# Nanobody mutations against translation initiation factor 1A

The target is translation initiation factor 1A from Candidatus Marsarchaeota group 2.

Target sequence: MVEANTPSDKELRKPAEGELLGVIIQLVGYDRAKVRCSDYKVRVCRIPGRMKKKIWLRENDIVLVAPWDFQSDTRGDIVYKYEKDEVRKLKSLGIQLPE

Starting nanobody, numbered sequentially along the chain: QVQLVESGGGLVQAGGSLRLSCAASGNIDGVDSVGWYRQTPGSQRELVATIEMGPPSSAGNTNYVDSVKGRFTISGDNAKNTVYLQMSSLKPEDTAVYYCNLKILDTVTVKEYDYWGQGTQVTVSS

Folding the sequences together gives this model.
């Protein structure tokens, strides 16, 4: 049995204005991680409490980062974690992932 | 290398209001949060209110201890490097020394530092 309209594929979360893709390079305590972002900057990023309770973050995870207004080059929040299938979709769309 | 100077404390009748100010000087580039604490003799320092830093979508999240909700308001003026505590409907149990606190993260070492002011006395008479 084939559904012509597959169960709704969740829309792939893309960076909103000001958000950056990033790769977690190190978990660093105090509920923070170092993230290398798509603008080639490394930020110490806060893991918000709501995310920490629901999601485990690991090194090499691909995330979205919202830079802070203050110290925007060195500070940010992690706002989304991409699962493996989502990372594949980003790649299939030609989006360059942070290394 | 950060200095905090509180002002605005004093003697006030129950039901009255005070506005505390905390002016920060020095390098505050790593600020994570600012807040107010209070302490009475013989007790541990108690959190009163905080503001957290962050990106535009979530910056300025505030937290209050239950006993002051609806009566106290924390706010900041980034242009003046100053944080305020507006205290209204004051009660005798609000009598304490009030301390300003700045939490700073050194992004190189990823270490947190607390900075404190000297405190300002608030006395609420019945």
């Amino acid at each position: 049995m084939v559904e012509a309209n597959t169960p709704s594929d969740k829309e792939l979360r893309k960076p909103a204005e000001g958000e950056l893709l990033g790769v977690i390079i190190q978990l660093v305590g105090y509920d923070r991680a170092k993230v290398r972002c798509s603008d080639y900057k490394v930020r110490v990023c806060r893991i918000p409490g709501r995310m920490k309770k629901k999601i485990w973050l690991r090194e090499n995870d691909i995330v979205l980062v919202a830079p802070w207004d203050f110290q925007s080059d060195t500070r940010g929040d992690i706002v989304y974690k991409y699962e493996k299938d989502e990372v594949r979709k980003l790649k299939s769309l030609g989006i360059q992932l942070p290394e | 290398q950060v200095q905090l100077v509180e002002s605005g404390g004093g003697l006030v009748q129950a039901g009255g209001s005070l506005r505390l100010s905390c002016a920060a000087s020095g390098n505050i580039d790593g600020v994570d949060s600012v807040g107010w604490y209070r302490q009475t003799p013989g007790s541990q320092r108690e959190l009163v209110a905080t503001i957290e830093m962050g990106p535009p979508s979530s910056a300025g999240n505030t937290n209050y201890v239950d006993s002051v909700k609806g009566r106290f308001t924390i706010s900041g003026d980034n242009a003046k490097n100053t944080v305020y505590l507006q205290m209204s409907s004051l009660k005798p149990e609000d009598t304490a020394v009030y301390y300003c606190n700045l939490k700073i993260l050194d992004t190189v070492t990823v270490k947190e530092y607390d900075y404190w002011g000297q405190g300002t006395q608030v006395t609420v008479s019945s």

Nothing here was measured: all structures and binding effects come from a prediction model.

## Asp29Ile/Gly54Ser

The starting nanobody is our first reference. Its Asp29 (CDR1) grazes target Phe70 and Gln71, and its Gly54 (CDR2) grazes target Arg46, Trp68 and Asp69. Were it to carry both mutations, how would it fare?

Result: Far worse, by prediction, with no reliable placement on the target. Such faint contacts explain little, though serine may restrict a backbone shape that glycine allows.

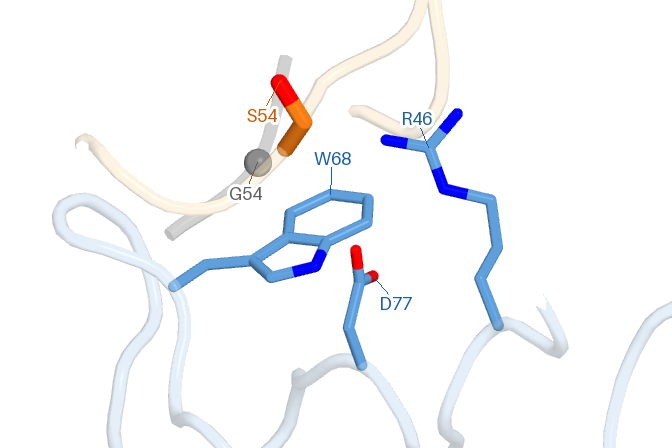
Gly54Ser near target Arg46, Trp68 and Asp77, with the old side chain gray, the new one orange and target residues blue. Only one of the repeated predictions is pictured each time, with dashes for its possible hydrogen bonds; the text goes by what most predictions agree on, which may be fewer bonds.

## Asp32Arg/Pro56Arg

Binder Asp32 (CDR1) forms salt bridges with target Arg32 and Arg75, while Pro56 (CDR2) rests against target Asp69. Is the effect of two arginines on affinity positive, negative or null?

Result: Predicted to be strongly negative. The model cannot settle on a complex, plausibly because a positive charge now faces two target arginines.

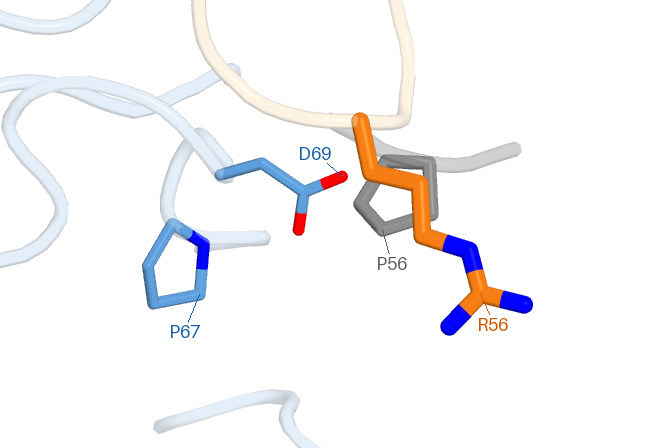
Pro56Arg, overlaid on the reference pose, near target Pro67 and Asp69.

## Gly30Asp/Pro55His/Pro56Lys/Val110Ile

The binder's Gly30 backbone hydrogen-bonds to target Gln71 and Arg75. Pro55 nestles against target Ala66, Trp68 and Asp77, Pro56 meets target Asp69, and Val110 (CDR3) touches target Val28 and Val44. Is this variant an improvement or a regression?

Result: A predicted regression, with uncertain docking. Losing both prolines may loosen CDR2, although no single mutation can be blamed.

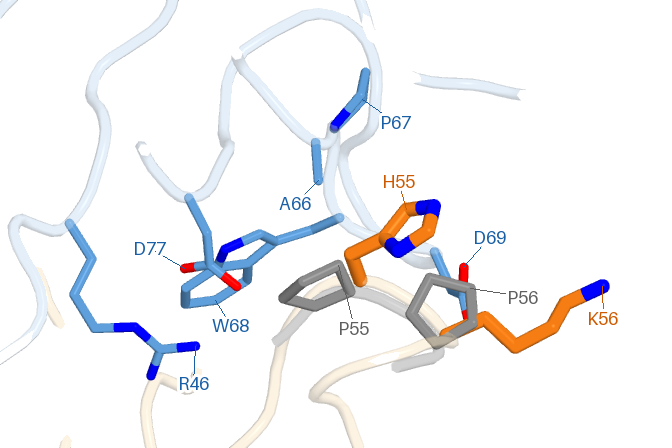
Pro55His/Pro56Lys near target Ala66, Trp68, Asp69 and Asp77.

## Gly54Glu/Pro56Gln

Binder Gly54 lightly brushes target Arg46, Trp68 and Asp69, and Pro56 leans on that same aspartate. How would the binder fare with two long polar side chains here?

Result: Likely far worse than the reference. No dependable pose emerges. Glutamate might repel target Asp69, and both mutations could reshape the turn.

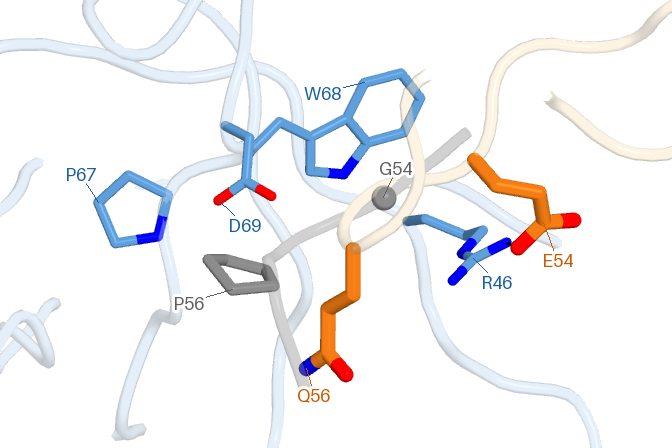
Gly54Glu/Pro56Gln near target Arg46, Trp68 and Asp69.

## Pro55Gly/Pro56Val

Together, the two binder prolines cover target Ala66, Trp68, Asp69 and Asp77. Is the effect of replacing them with glycine and valine positive, negative or null?

Result: Negative in the model, which leaves the binding position unresolved. Proline's ring supplies both contact surface and backbone rigidity, so this pair probably sacrifices some of each.

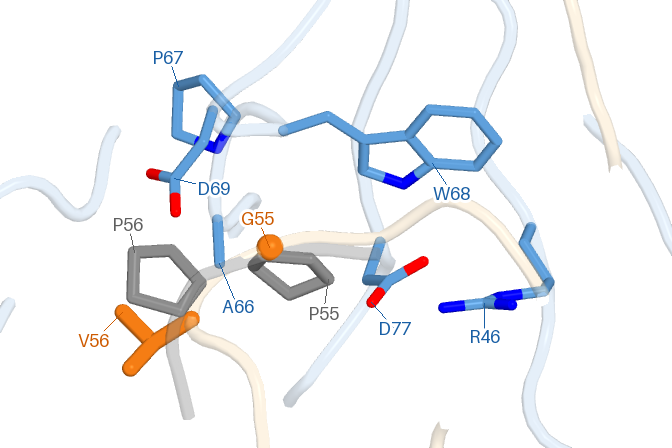
Pro55Gly/Pro56Val near target Ala66, Trp68, Asp69 and Asp77.

## Pro55Asp/Pro56Thr/Leu105Tyr/Glu112Gln

Alongside the prolines, two CDR3 residues change: Leu105, which lies against target Arg32, Val44 and Arg75, and Glu112, which forms a salt bridge with target Arg32. Improvement or regression?

Result: A large predicted regression, without a trustworthy pose. Glutamine cannot keep the salt bridge, and the new aspartate may repel target Asp77. Tyrosine's own effect is hidden.

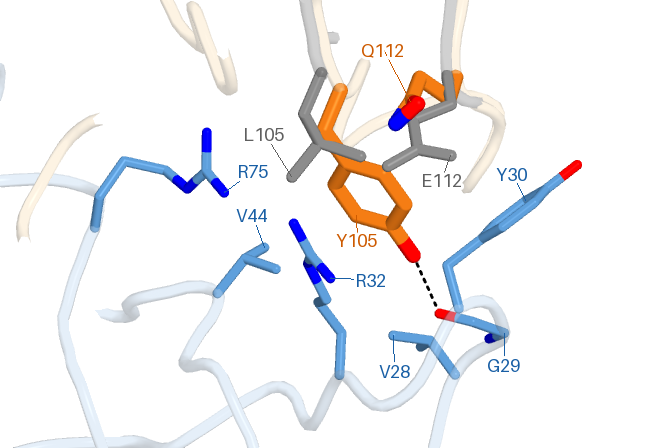
Leu105Tyr/Glu112Gln near target Val28, Arg32, Val44 and Arg75.

## Gly30Gln/Pro55Tyr

Binder Gly30 holds target Gln71 and Arg75 through its backbone, and Pro55 sits beside target Ala66, Trp68 and Asp77. How would the binder fare with larger residues at both?

Result: Much worse, the model predicts, and it finds no convincing fit. Tyrosine may be too bulky for proline's niche.

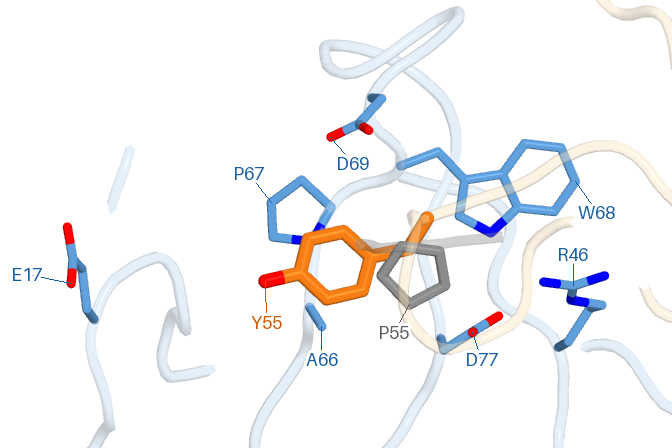
Pro55Tyr near target Arg46, Ala66, Trp68 and Asp77.

## Gly30Ser/Pro55Tyr/Leu105Thr/Thr107Ala

The same two binder positions change, joined by Leu105 and Thr107, which both contact target Val44 and Arg75. Is the effect on affinity positive, negative or null?

Result: The computed effect is sharply negative, and the pose is unreliable. Smaller CDR3 side chains probably cover target Val44 less well, adding to any cost from losing Pro55.

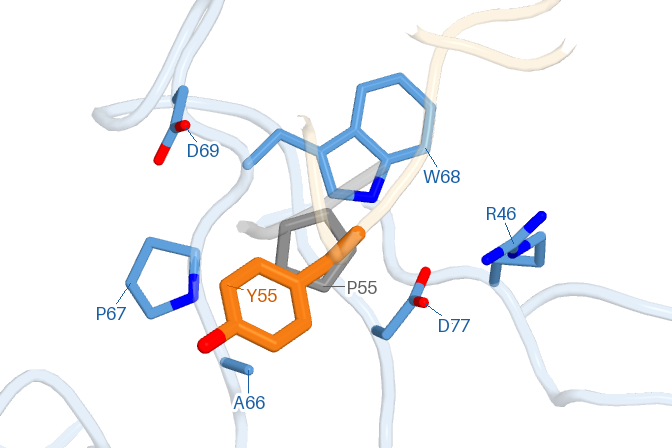
Pro55Tyr beside target Ala66, Trp68, Asp69 and Asp77.

## Asp32Leu/Pro56Thr/Ser58Asp/Leu105Asn

Binder Asp32 and Leu105 both engage target Arg32 and Arg75. Pro56 touches target Asp69, while Ser58 (CDR2) just reaches target Arg46 and Asp77. Is this variant an improvement or a regression?

Result: A steep predicted regression, with no clear docking. Leucine cannot pair with the arginines' charge, and polar asparagine probably suits target Val44 poorly.

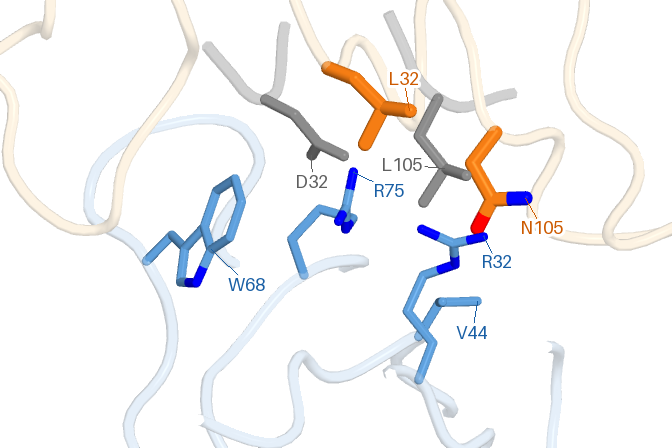
Leu105Asn/Asp32Leu near target Arg32, Val44, Trp68 and Arg75.

## Gly30Pro/Asp32Leu/Pro55Gln/Leu105Asn

Binder Asp32 and Leu105 change as before, now with Gly30, which bonds to target Gln71 and Arg75, and Pro55, which abuts target Trp68. How would this binder fare?

Result: Likely far worse than the reference, and again the model cannot place it securely. Besides the lost salt bridges, proline at 30 may distort the hydrogen-bonding backbone of CDR1.

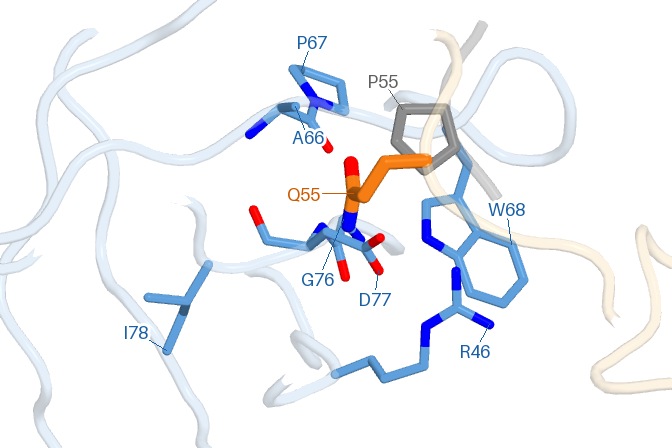
Pro55Gln, overlaid on the reference pose, near target Ala66, Trp68 and Asp77.

## Pro55Asn/Val110Phe

Binder Pro55 contacts target Ala66, Trp68 and Asp77, and Val110 contacts target Val28 and Val44. Is the effect of these mutations positive, negative or null?

Result: Negative, by prediction. Asn55 keeps proline's neighbors and hydrogen-bonds to target Asp77, while Phe110 additionally reaches target Lys34. Binder Ile28 gains a backbone bond to target Gln71, but Leu105 leaves target Arg75. The added contacts do not explain the drop; lost proline rigidity might.

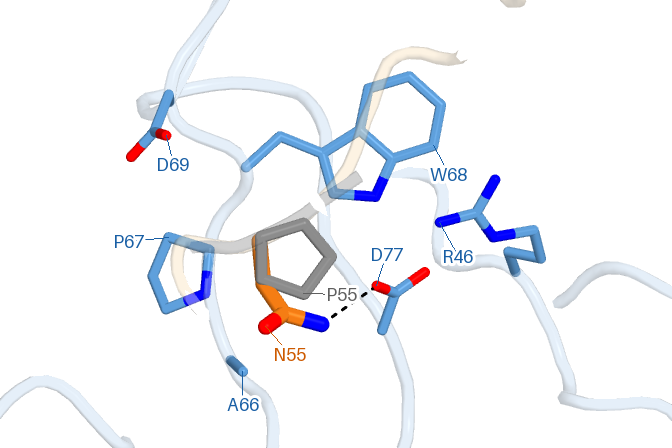
Pro55Asn near target Ala66, Trp68 and Asp77.

## Asp29Glu/Leu105Ala

Binder Asp29 only skims target Phe70 and Gln71, whereas Leu105 presses on target Arg32, Val44 and Arg75. Is this variant an improvement or a regression?

Result: A predicted regression, with a doubtful pose. Glutamate is a conservative change, so alanine's loss of hydrophobic surface seems the likelier cause.

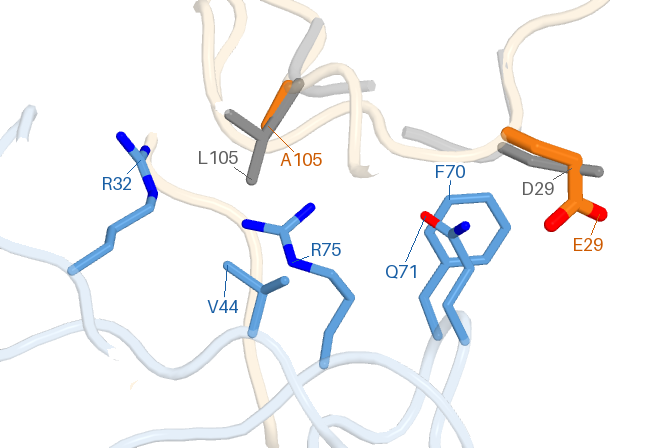
Leu105Ala/Asp29Glu, overlaid on the reference pose, near target Arg32, Val44, Gln71 and Arg75.

## Gly54Asp/Pro55Phe

Binder Gly54 passes close to target Arg46, Trp68 and Asp69, and Pro55 fits against target Ala66, Trp68 and Asp77. How would the binder fare with aspartate and phenylalanine?

Result: Predicted to be far worse, with no credible placement. An acid near target Asp69 and a bulky ring could both upset this turn.

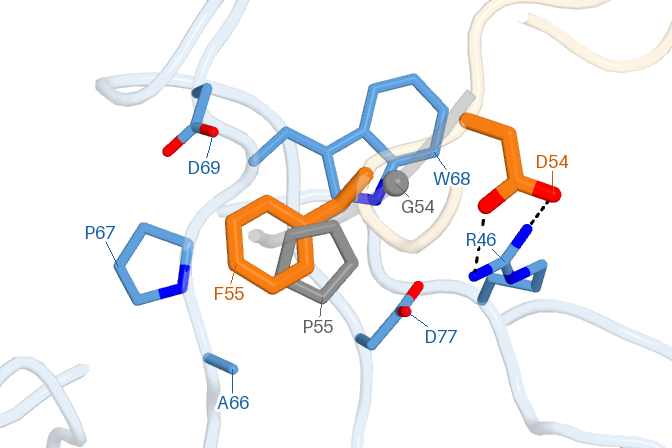
Pro55Phe/Gly54Asp near target Arg46, Trp68, Asp69 and Asp77.

## Asp29Tyr/Met53Gly/Thr107Ser/Val110Phe

Binder Asp29 grazes target Phe70 and Gln71. Met53 (CDR2) lies against target Trp68 and bonds to target Arg46 through its backbone. Thr107 touches target Val44 and Arg75, and Val110 touches target Val28 and Val44. Is the effect positive, negative or null?

Result: Positive in the model, so this variant becomes the reference. Phe110 extends to target Lys34 and Gly53 keeps the backbone bond, while Tyr29 makes little contact and Ser107 nothing lasting. Binder Val31 gains a backbone bond to target Gln71, and Asn78 meets target Phe70. However, Gly30 loses both its bonds and Leu105 leaves target Arg75.

Phenylalanine's broader surface may help, but it also appeared in the weaker-predicted Pro55Asn variant, and no mutation is isolated here.

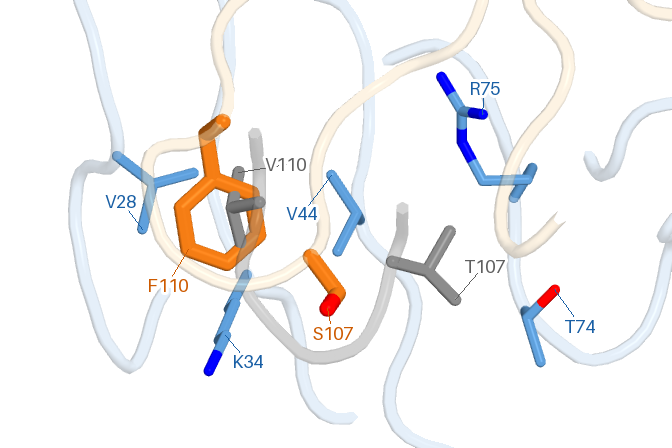
Val110Phe/Thr107Ser near target Val28, Lys34, Val44 and Arg75.

## Asp32Asn/Gly53Asp/Gly54Pro/Pro55Met

In the new reference, Asp32 pairs with target Arg32 and Arg75. The Gly53 and Gly54 backbones bond to target Arg46 and Asp69, respectively, and Pro55 still meets target Trp68. Improvement or regression?

Result: A major predicted regression, with no settled pose. Asparagine removes the charge behind the salt bridges, and proline at 54 lacks a backbone hydrogen to donate; either could matter.

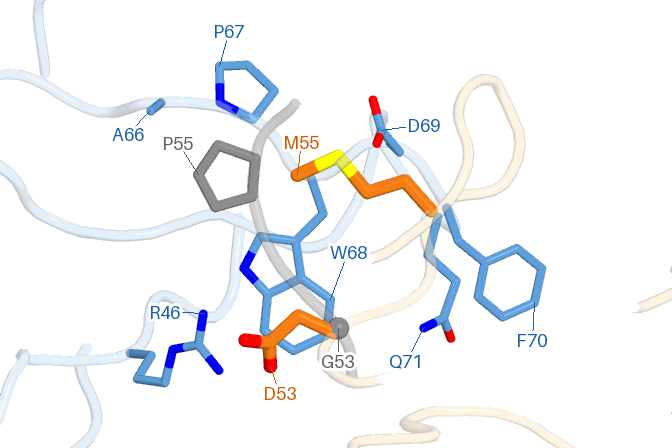
Pro55Met/Gly53Asp, overlaid on the reference pose, near target Arg46, Trp68, Asp69 and Phe70.

## Gly30Tyr/Leu105Trp

Binder Gly30 now makes only glancing contact with target Gln71 and Arg75, and Leu105 rests on target Arg32 alone. How would the binder fare with two aromatics?

Result: Far better, by prediction, and this variant becomes the reference. Tyr30 lies against target Val44 and Arg75, bonding to the latter through its backbone. Trp105 spans target Val28, Arg32 and Val44. Binder Tyr29 and Val31 gain backbone bonds to target Gln71 and Arg75, respectively. Phe110 trades target Lys34 for Gly29, and Asn78 leaves target Phe70.

Broad rings can cover valines and lie along arginines, which probably explains the pair's gain. Earlier unfavorable changes at 30 always came with a Pro55 mutation, as did tyrosine at 105.

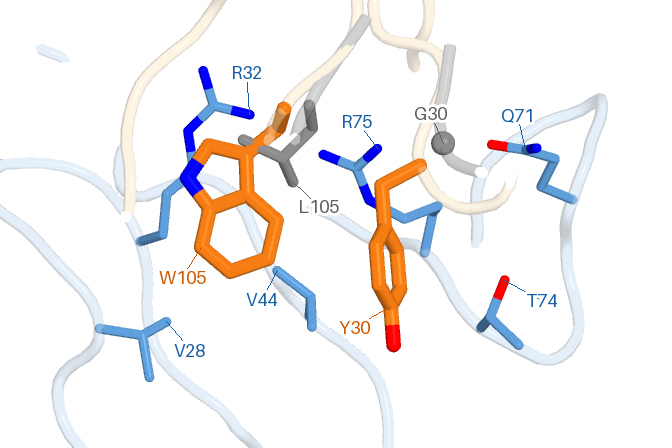
Leu105Trp/Gly30Tyr near target Val28, Arg32, Val44 and Arg75.

## Tyr29Ile/Gly53Ser

Both binder residues act through their backbones, Tyr29 bonding to target Gln71 and Gly53 to target Arg46. Is the effect of these mutations positive, negative or null?

Result: Predicted to be strongly negative. Both bonds survive, Ser53 reaches target Trp68, and binder Asn78 regains target Phe70. Binder Val31 loses its backbone bond to target Arg75, but these small changes hardly account for so large a drop.

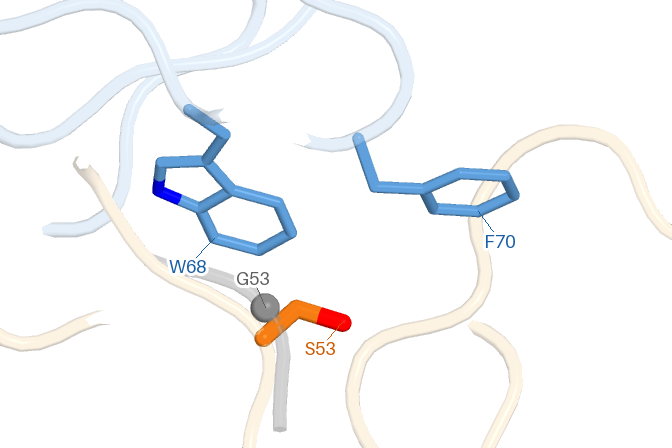
Gly53Ser near target Trp68 and Phe70.

## Tyr29His/Gly53His

Starting again from the reference, histidines replace binder Tyr29 and Gly53, the backbone partners of target Gln71 and Arg46. Is this an improvement or a regression?

Result: Neither; it is predicted to perform on par, and the reference stays. Both bonds persist, His53 contacts target Trp68 and Phe70, and binder Asn78 touches target Phe70. Val31 again loses its bond to target Arg75, so that loss alone cannot explain the previous result. Perhaps a ring suits position 29, or His53's contacts compensate.

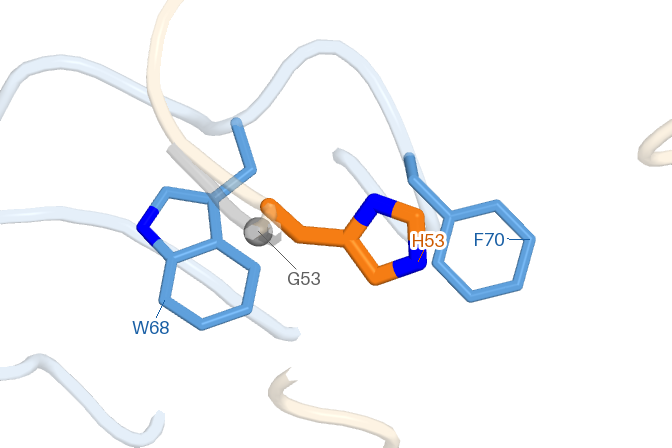
Gly53His near target Trp68 and Phe70.

## Gly53Arg/Pro55Asn

Binder Gly53 bonds to target Arg46, and Pro55 sits against target Ala66, Trp68 and Asp77. How would the binder fare with arginine and asparagine?

Result: Likely far worse than the reference, and the modelled pose shifts. Arg53 touches target Trp68 and Phe70 but loses the Arg46 bond. Asn55 keeps target Ala66 and bonds to Asp77, yet leaves Trp68. Binder Tyr30 and Val31 both lose backbone bonds to target Arg75, suggesting that disturbing CDR2 also unseats CDR1.

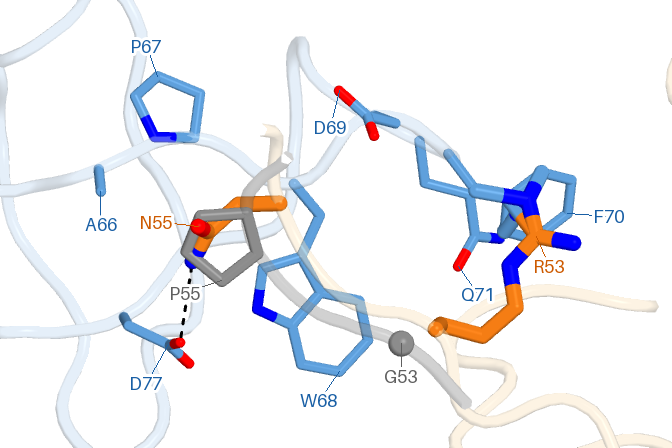
Pro55Asn/Gly53Arg near target Ala66, Trp68, Phe70 and Asp77.

## The final design

The best design carries Asp29Tyr/Gly30Tyr/Met53Gly/Leu105Trp/Thr107Ser/Val110Phe. It is predicted to bind far better than the start, with a confidently modelled interface.

Final sequence: QVQLVESGGGLVQAGGSLRLSCAASGNIYYVDSVGWYRQTPGSQRELVATIEGGPPSSAGNTNYVDSVKGRFTISGDNAKNTVYLQMSSLKPEDTAVYYCNLKIWDSVTFKEYDYWGQGTQVTVSS

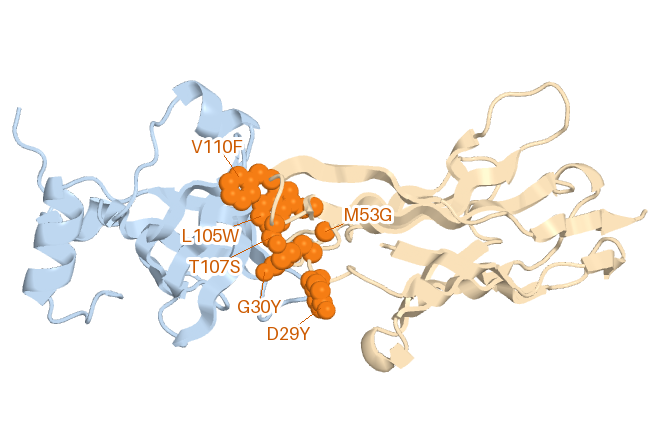
The whole final complex, with the target pale blue, the binder pale orange and side chains differing from the start as orange spheres.

## What this target wants

The predictions favor aromatic cover for the target's strands: binder Tyr30 over Val44 and Arg75, Trp105 over Val28, Arg32 and Val44, and Phe110 over Val28 and Gly29. They also favor acids beside the target's arginines, with binder Asp32 pairing with Arg32 and Arg75, and Glu112 with Arg32.

Backbone shape appears to matter too. Binder residues 29 to 31 hydrogen-bond to target Gln71 and Arg75, and Gly53 and Gly54 to target Arg46 and Asp69. Pro55 fits against target Trp68, while Pro56 and framework Asn61 meet target Asp69. Histidines at binder positions 29 and 53 are tolerated together.

The predictions argue against replacing binder Gly54, Pro55 or Pro56, removing the charge at 32, shrinking the side chain at 105, or placing isoleucine at 29. Because every variant combines mutations, these position-by-position preferences remain inferences.